Side-chain changes in an antibody Fv against a Neisseriales porin

The starting design was an antibody Fv modelled against a largely hydrophobic patch of strands and loops on a porin from Neisseriales. Nothing was measured at the bench: all structures and outcomes here are computed predictions.

Target: MKHFAIALALAGLAGGAHAADYMFGAGNGTQQITRTPDGFGIGLNLDYLRDDHKGSAGGAGLEFALPLGPLTVAGGGKLMALSPDSGSATAALVGGRASFDVTPKIKLFGQAYYAPSSFASGSVNRVNDYAAGVRWNVVGPLSVEAGYRYFDIRRDNDSRSRKLADGAYLGAGLSF

Starting design: VH: QITLKESGPTLVKPTQTLTLTCTVSGFDLTGYYIHWIRQPPGKALEWLGVIIGSDFTLYNAAFMSRLTITKDNSKNQVVLTMNNMDPVDTATYYCARSTHGGWYFDYWGQGTLVTVSS VL: DIQMTQSPSSLSASVGDRVTITCKASQDILAYLAWYQQKPGKAPKLLIYDASTRFTGVPDRFSGSGYGTDFTFTISSLQPEDIATYFCQQYLSVQLTFGQGTKLEIK

Predicted structure:
Amino acid sequence: MKHFAIALALAGLAGGAHAADYMFGAGNGTQQITRTPDGFGIGLNLDYLRDDHKGSAGGAGLEFALPLGPLTVAGGGKLMALSPDSGSATAALVGGRASFDVTPKIKLFGQAYYAPSSFASGSVNRVNDYAAGVRWNVVGPLSVEAGYRYFDIRRDNDSRSRKLADGAYLGAGLSF
Amino acid sequence: QITLKESGPTLVKPTQTLTLTCTVSGFDLTGYYIHWIRQPPGKALEWLGVIIGSDFTLYNAAFMSRLTITKDNSKNQVVLTMNNMDPVDTATYYCARSTHGGWYFDYWGQGTLVTVSS
Amino acid sequence: DIQMTQSPSSLSASVGDRVTITCKASQDILAYLAWYQQKPGKAPKLLIYDASTRFTGVPDRFSGSGYGTDFTFTISSLQPEDIATYFCQQYLSVQLTFGQGTKLEIK
Repeated sequence: MKHFAIALALAGLAGGAHAADYMFGAGNGTQQITRTPDGFGIGLNLDYLRDDHKGSAGGAGLEFALPLGPLTVAGGGKLMALSPDSGSATAALVGGRASFDVTPKIKLFGQAYYAPSSFASGSVNRVNDYAAGVRWNVVGPLSVEAGYRYFDIRRDNDSRSRKLADGAYLGAGLSF
Repeated sequence: QITLKESGPTLVKPTQTLTLTCTVSGFDLTGYYIHWIRQPPGKALEWLGVIIGSDFTLYNAAFMSRLTITKDNSKNQVVLTMNNMDPVDTATYYCARSTHGGWYFDYWGQGTLVTVSS
Repeated sequence: DIQMTQSPSSLSASVGDRVTITCKASQDILAYLAWYQQKPGKAPKLLIYDASTRFTGVPDRFSGSGYGTDFTFTISSLQPEDIATYFCQQYLSVQLTFGQGTKLEIK
């Protein structure tokens, strides 16, 4: 199982024919690294998010993407390891995303993923992961991105709930 | 080396069903969308529909009640079925490919003229 | 549906002339416009996509410009082999539509 997951990750990273957006972003006390598939079919999503004070979350998932000219819609799930300072947990988030190419180089995007309590471990009641923004393919594979990310881990005891992101970010990365 | 070729009957009677087959070679069908487009004699091209992946289709709203597009990956074939043909449907029928994000057509089949008459 | 209207419907020009064809969309299509060349009895050939980008192997004399609703296709120096009908096509909407075409003849 571990070797199969590693092989899938390496195939995704080595697959130059598969479109994907890689991004490193930073916001108000946050950092994130993401891989978002951008081609037809099943693609690998990678997601890491850290808040300087409240902890981190990371995971991988699969999305099915349907490009419809300038519009792309996708749906899927991602398995996240949550490490907030209020205690570790795991969650399976489900959701989707959409994007629209305003020009061949400028893309608007949005995403929404969530996990209900039945998809999460321990006292986690719900996980919300929302984002929206603009990505600009500046030259060759080089891209820049500006957006807003909201990542909220809700627990049965609300004082132990944590927002790992709730703010604007800027990022740079590669689009293949 | 990339080719698309339409095949099927060239004469169809009114009310009959037209079936055309697009056979492709020289590229992987999973990386591209296959469209059907027709051109009535002396008139503009009309987009008919597209098959996306194995089972997702979109059709021109004007024709959607009469169209079915299917795909046989084992034979590298895309099949257009158009019901209830009428003389106004006389046209050259093309298959053509697009990328996923750019719905313009870099390669076309040669086309096949389908005549609908008694 | 987005209607594409071309002007002129036909055109005669001499070898070496600059030829301009226009295409107007009934609504804003950003830069999602392609131009095709079609010779009699043949399938269309892609010349220009994204309003201004030449397809691979297309000679420099062919160019396109425009954004929004008004688009222009230009042949900078007409050659004898350029006799054809030229079409525009929008792809902002998945309900793809084509212009009615411009027939180009050599005097």

Numbering is sequential along each chain, and binder residues carry a VH or VL prefix. On the heavy side, VH Y33, I52, H100 and W103 covered target F40 and the stretch from L66 to G69, with VH H100 making a backbone-to-backbone hydrogen bond to target G69. On the light side, VL L30, Y32, D50 and L92 lay along target F100 to P104, and VL V94 rested on target L68.

The first design carried VL Y32K, in CDR-L1. The tyrosine had sat against target P70 and D101 and hydrogen-bonded to the D101 backbone. The substitution was predicted to reduce affinity sharply. No reliable pose emerged, but a flexible lysine probably could not replace a flat ring lying against proline.

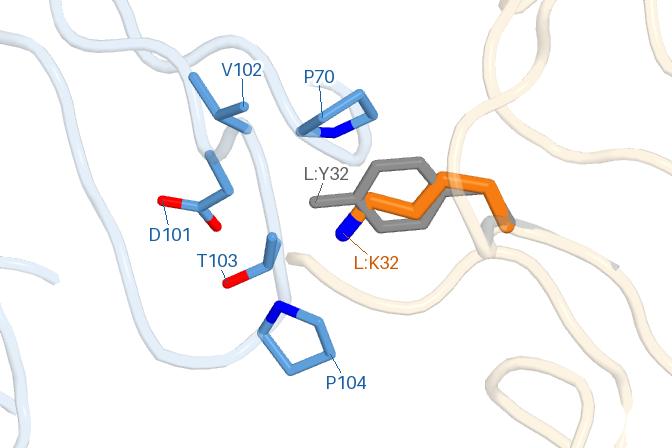
VL Y32K laid onto the earlier pose near target P70 and D101, with the old side chain gray, the new one orange and target residues blue. Throughout, dashed lines are the polar contacts of just the one model drawn; the text follows the consensus of the predictions, so the two can differ.

VH W103T changed the CDR-H3 tryptophan that covered target L68 and G69. This variant was expected to be far less able to bind than the start. It could not be placed with confidence, perhaps because threonine offers so much less surface than an indole.

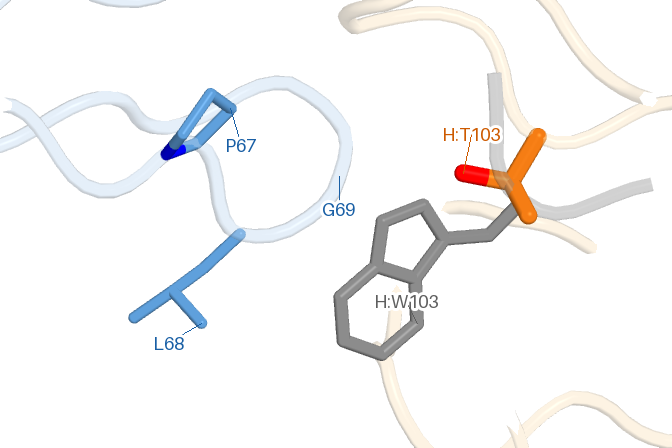
VH W103T beside target P67, L68 and G69.

VL L30I altered a CDR-L1 leucine in contact with target F100 and V102. The predicted binding outlook was negative. With the pose uncertain, the contacts offered no explanation, though branching closer to the backbone may have fitted poorly.

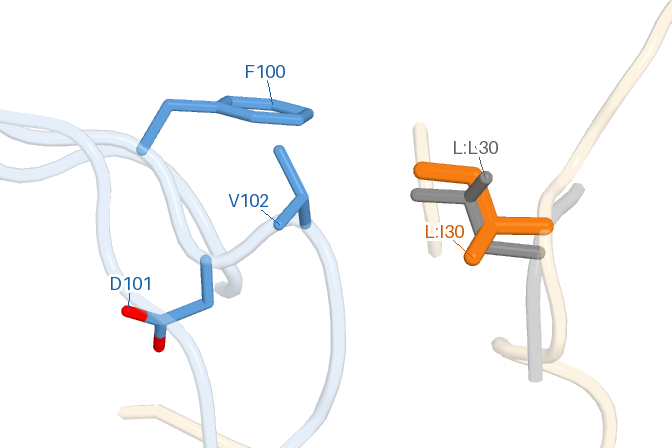
VL L30I beside target F100, D101 and V102.

VH W103N put an amide in place of the ring over target L68 and G69. The computed binding verdict was strongly unfavorable. No dependable pose was found, and as with threonine, a small polar group seemed a poor substitute for broad nonpolar packing.

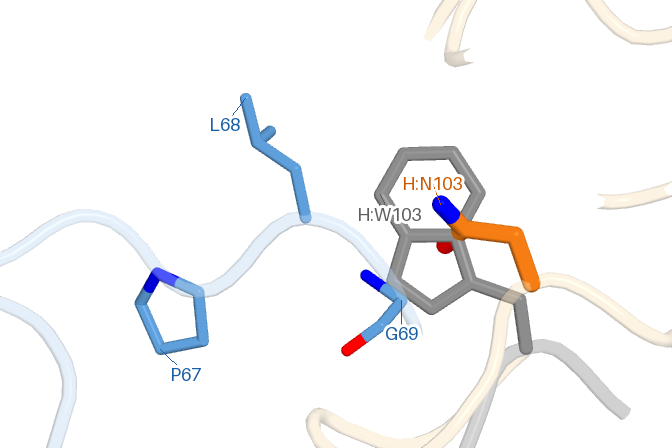
VH W103N beside target P67, L68 and G69.

VH Y33N replaced the CDR-H1 tyrosine that hydrogen-bonded to the backbone of target P67. Introduced into the starting design, it was a large setback for predicted binding. The placement was unresolved; asparagine can form hydrogen bonds, but was presumably too short to make this one.

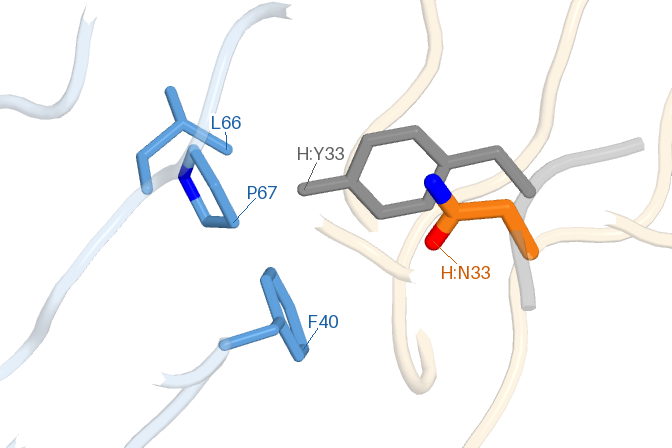
VH Y33N near target F40, L66 and P67.

VH G53E added a side chain in CDR-H2, where glycine had only grazed target F40. The substitution greatly reduced modelled affinity. It gave no trustworthy pose, and one plausible cause was the cost of stripping water from a carboxylate beside a hydrophobic surface.

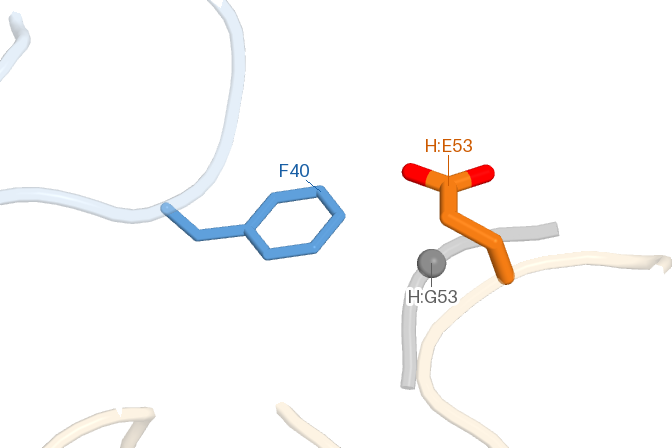
VH G53E near target F40.

VH G101K changed a CDR-H3 glycine that made slight contact with target G69 and P70. The variant was predicted to be better able to bind, and it replaced the start as the best design so far. The lysine formed salt bridges with target D38 and D101, which apparently outweighed any repulsion from nearby target K107.

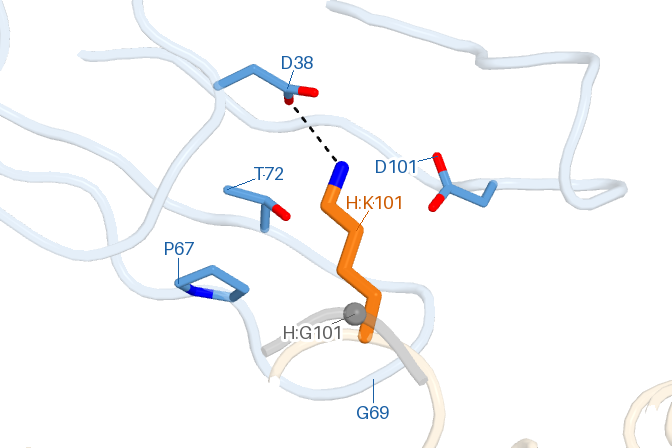
VH G101K among target D38, P67, G69 and D101.

VH K101T exchanged that lysine, the partner of target D38 and D101, for threonine. Against the best design so far, the computed binding outlook was negative. Threonine only brushed target P67, G69, P70 and D101, so losing the salt bridges was the likely cost.

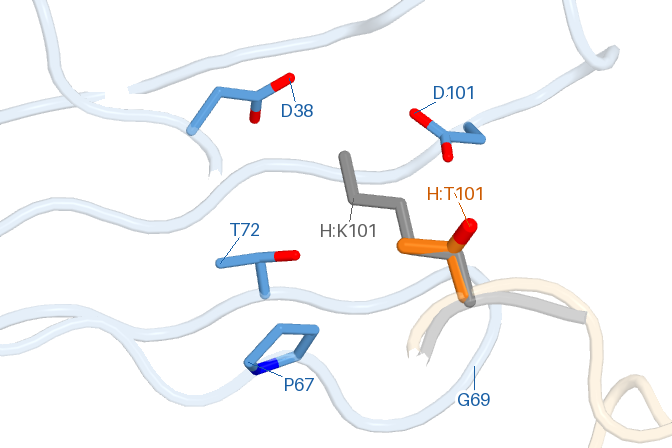
VH K101T among target D38, P67, G69 and D101.

With VH K101 retained, VL Y32N replaced the tyrosine that lay on target P70 and bonded to the target D101 backbone. The predicted verdict on binding was strongly unfavorable. No convincing pose resulted. Taken with the lysine variant here, this suggested that the position needed the ring, its hydroxyl or both.

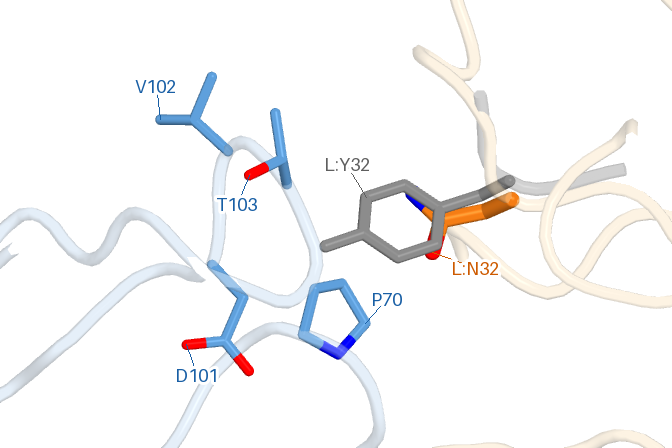
VL Y32N beside target P70, D101 and V102.

VH I52V trimmed a CDR-H2 isoleucine nestled against target F40 and L66. It was a roughly neutral change for predicted binding and was not kept. Valine contacted target L66 and L68, seemingly trading one hydrophobic contact for a comparable one.

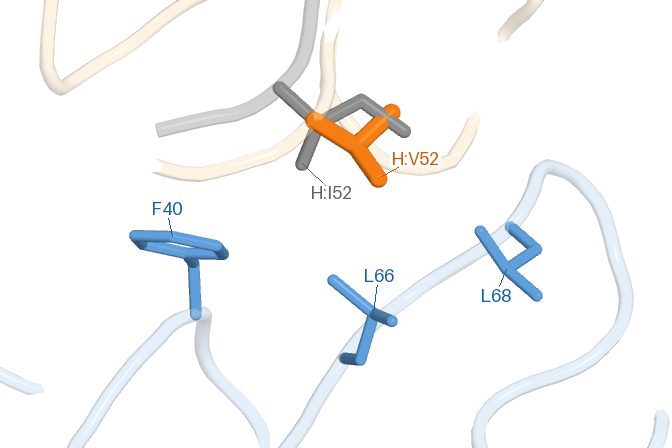
VH I52V beside target F40, L66 and L68.

VH K101Y put an aromatic ring where lysine had paired with target D38 and D101. The substitution reduced predicted affinity, so lysine stayed. Tyrosine hydrogen-bonded to the target D38 backbone and leaned on target P67, but those contacts were apparently worth less than the charge pairing.

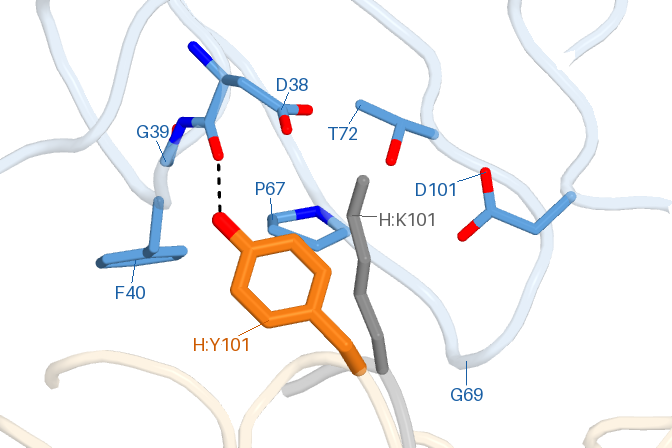
VH K101Y among target D38, F40, P67 and D101.

VH G53M replaced the glycine at the edge of target F40. This variant was expected to bind better and became the best design so far, carrying VH G101K+G53M. Methionine reached target F64. Nearby, VH Y33 gained contact with target F40, VH I52 shifted from target F40 to L68, and VL V94 lost target L68. The contrast with glutamate suggested that there was room for a long side chain, provided it suited the nonpolar surroundings.

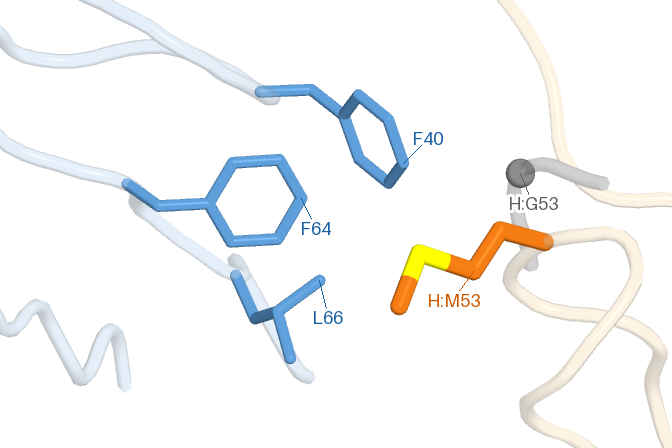
VH G53M near target F40, F64 and L66.

VL Q95P changed a CDR-L3 glutamine that had no consistent contact with the target. The modelled binding outlook was positive, and the change joined the other two in the best design so far. Proline made no lasting contact either, so the contacts did not explain the gain. It may have stiffened the loop in a useful shape.

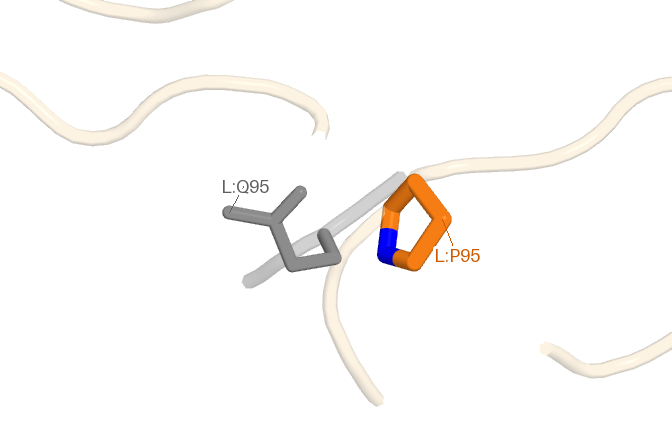
VL Q95P, with no target residue close enough to be drawn.

VL L30F enlarged the leucine resting on target F100 and V102. The computed binding verdict was about neutral, and leucine was retained. Phenylalanine met the same target residues, while VH I52 lost contact with target L66. The extra bulk seemed to be tolerated without adding anything.

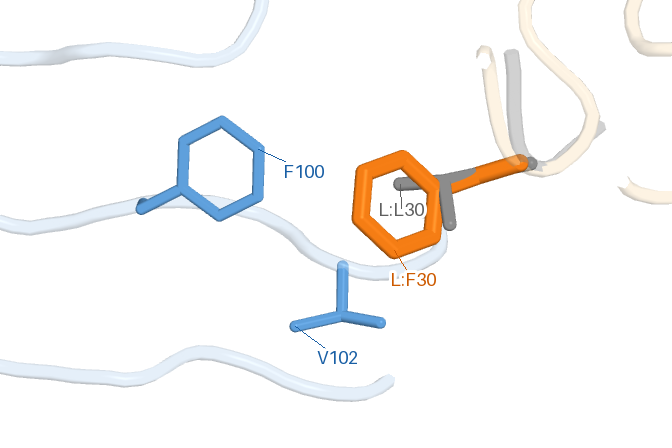
VL L30F beside target F100 and V102.

VL Y91F removed the hydroxyl from a CDR-L3 tyrosine that just skimmed target P70. It was an essentially neutral change for predicted binding and was not carried forward. Phenylalanine skimmed the same proline, and VH I52 again lost target L66. The hydroxyl probably contributed little.

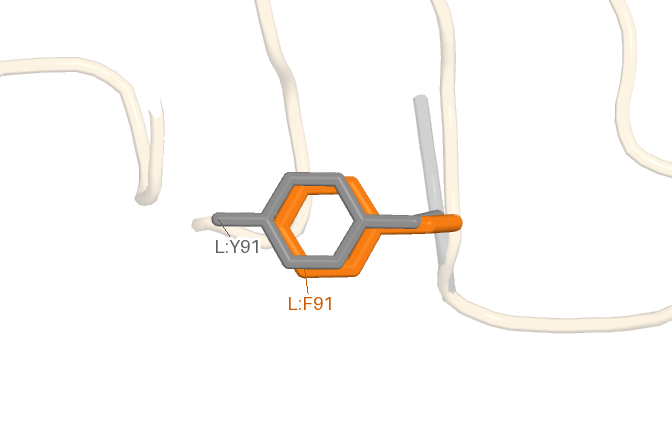
VL Y91F, with no target residue near enough to be shown.

The best design overall combined VH G101K+G53M with VL Q95P. It was predicted to bind far better than the start, with moderate confidence in the modelled interface.

Final design: VH: QITLKESGPTLVKPTQTLTLTCTVSGFDLTGYYIHWIRQPPGKALEWLGVIIMSDFTLYNAAFMSRLTITKDNSKNQVVLTMNNMDPVDTATYYCARSTHKGWYFDYWGQGTLVTVSS VL: DIQMTQSPSSLSASVGDRVTITCKASQDILAYLAWYQQKPGKAPKLLIYDASTRFTGVPDRFSGSGYGTDFTFTISSLQPEDIATYFCQQYLSVPLTFGQGTKLEIK

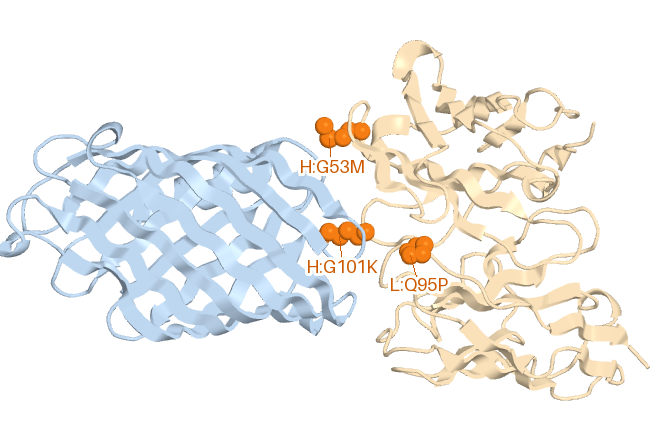
The whole final complex, with the target pale blue, the binder pale orange, and VH M53, VH K101 and VL P95 as orange spheres.

For this target, the predictions favored broad hydrophobic coverage secured by hydrogen bonds to the backbone. In the final model, VH Y33 bonded to target P67, VH H100 to target G69 and VL Y32 to target D101, while VH W103 covered target L68 and G69. VH I52, M53 and F56 together engaged target F40, F64, L66 and L68, and VL L30 and L92 met target F100. A long, positive side chain was favored at VH 101, where lysine kept its salt bridge to target D38, though no longer to D101. Proline was favored over glutamine at VL 95, away from direct contact.

Valine at VH 52 and phenylalanine at VL 30 or VL 91 were tolerated. The predictions argued against small polar residues at VH 33 and VH 103, lysine or asparagine at VL 32, isoleucine at VL 30, an acid at VH 53, and giving up the positive charge at VH 101.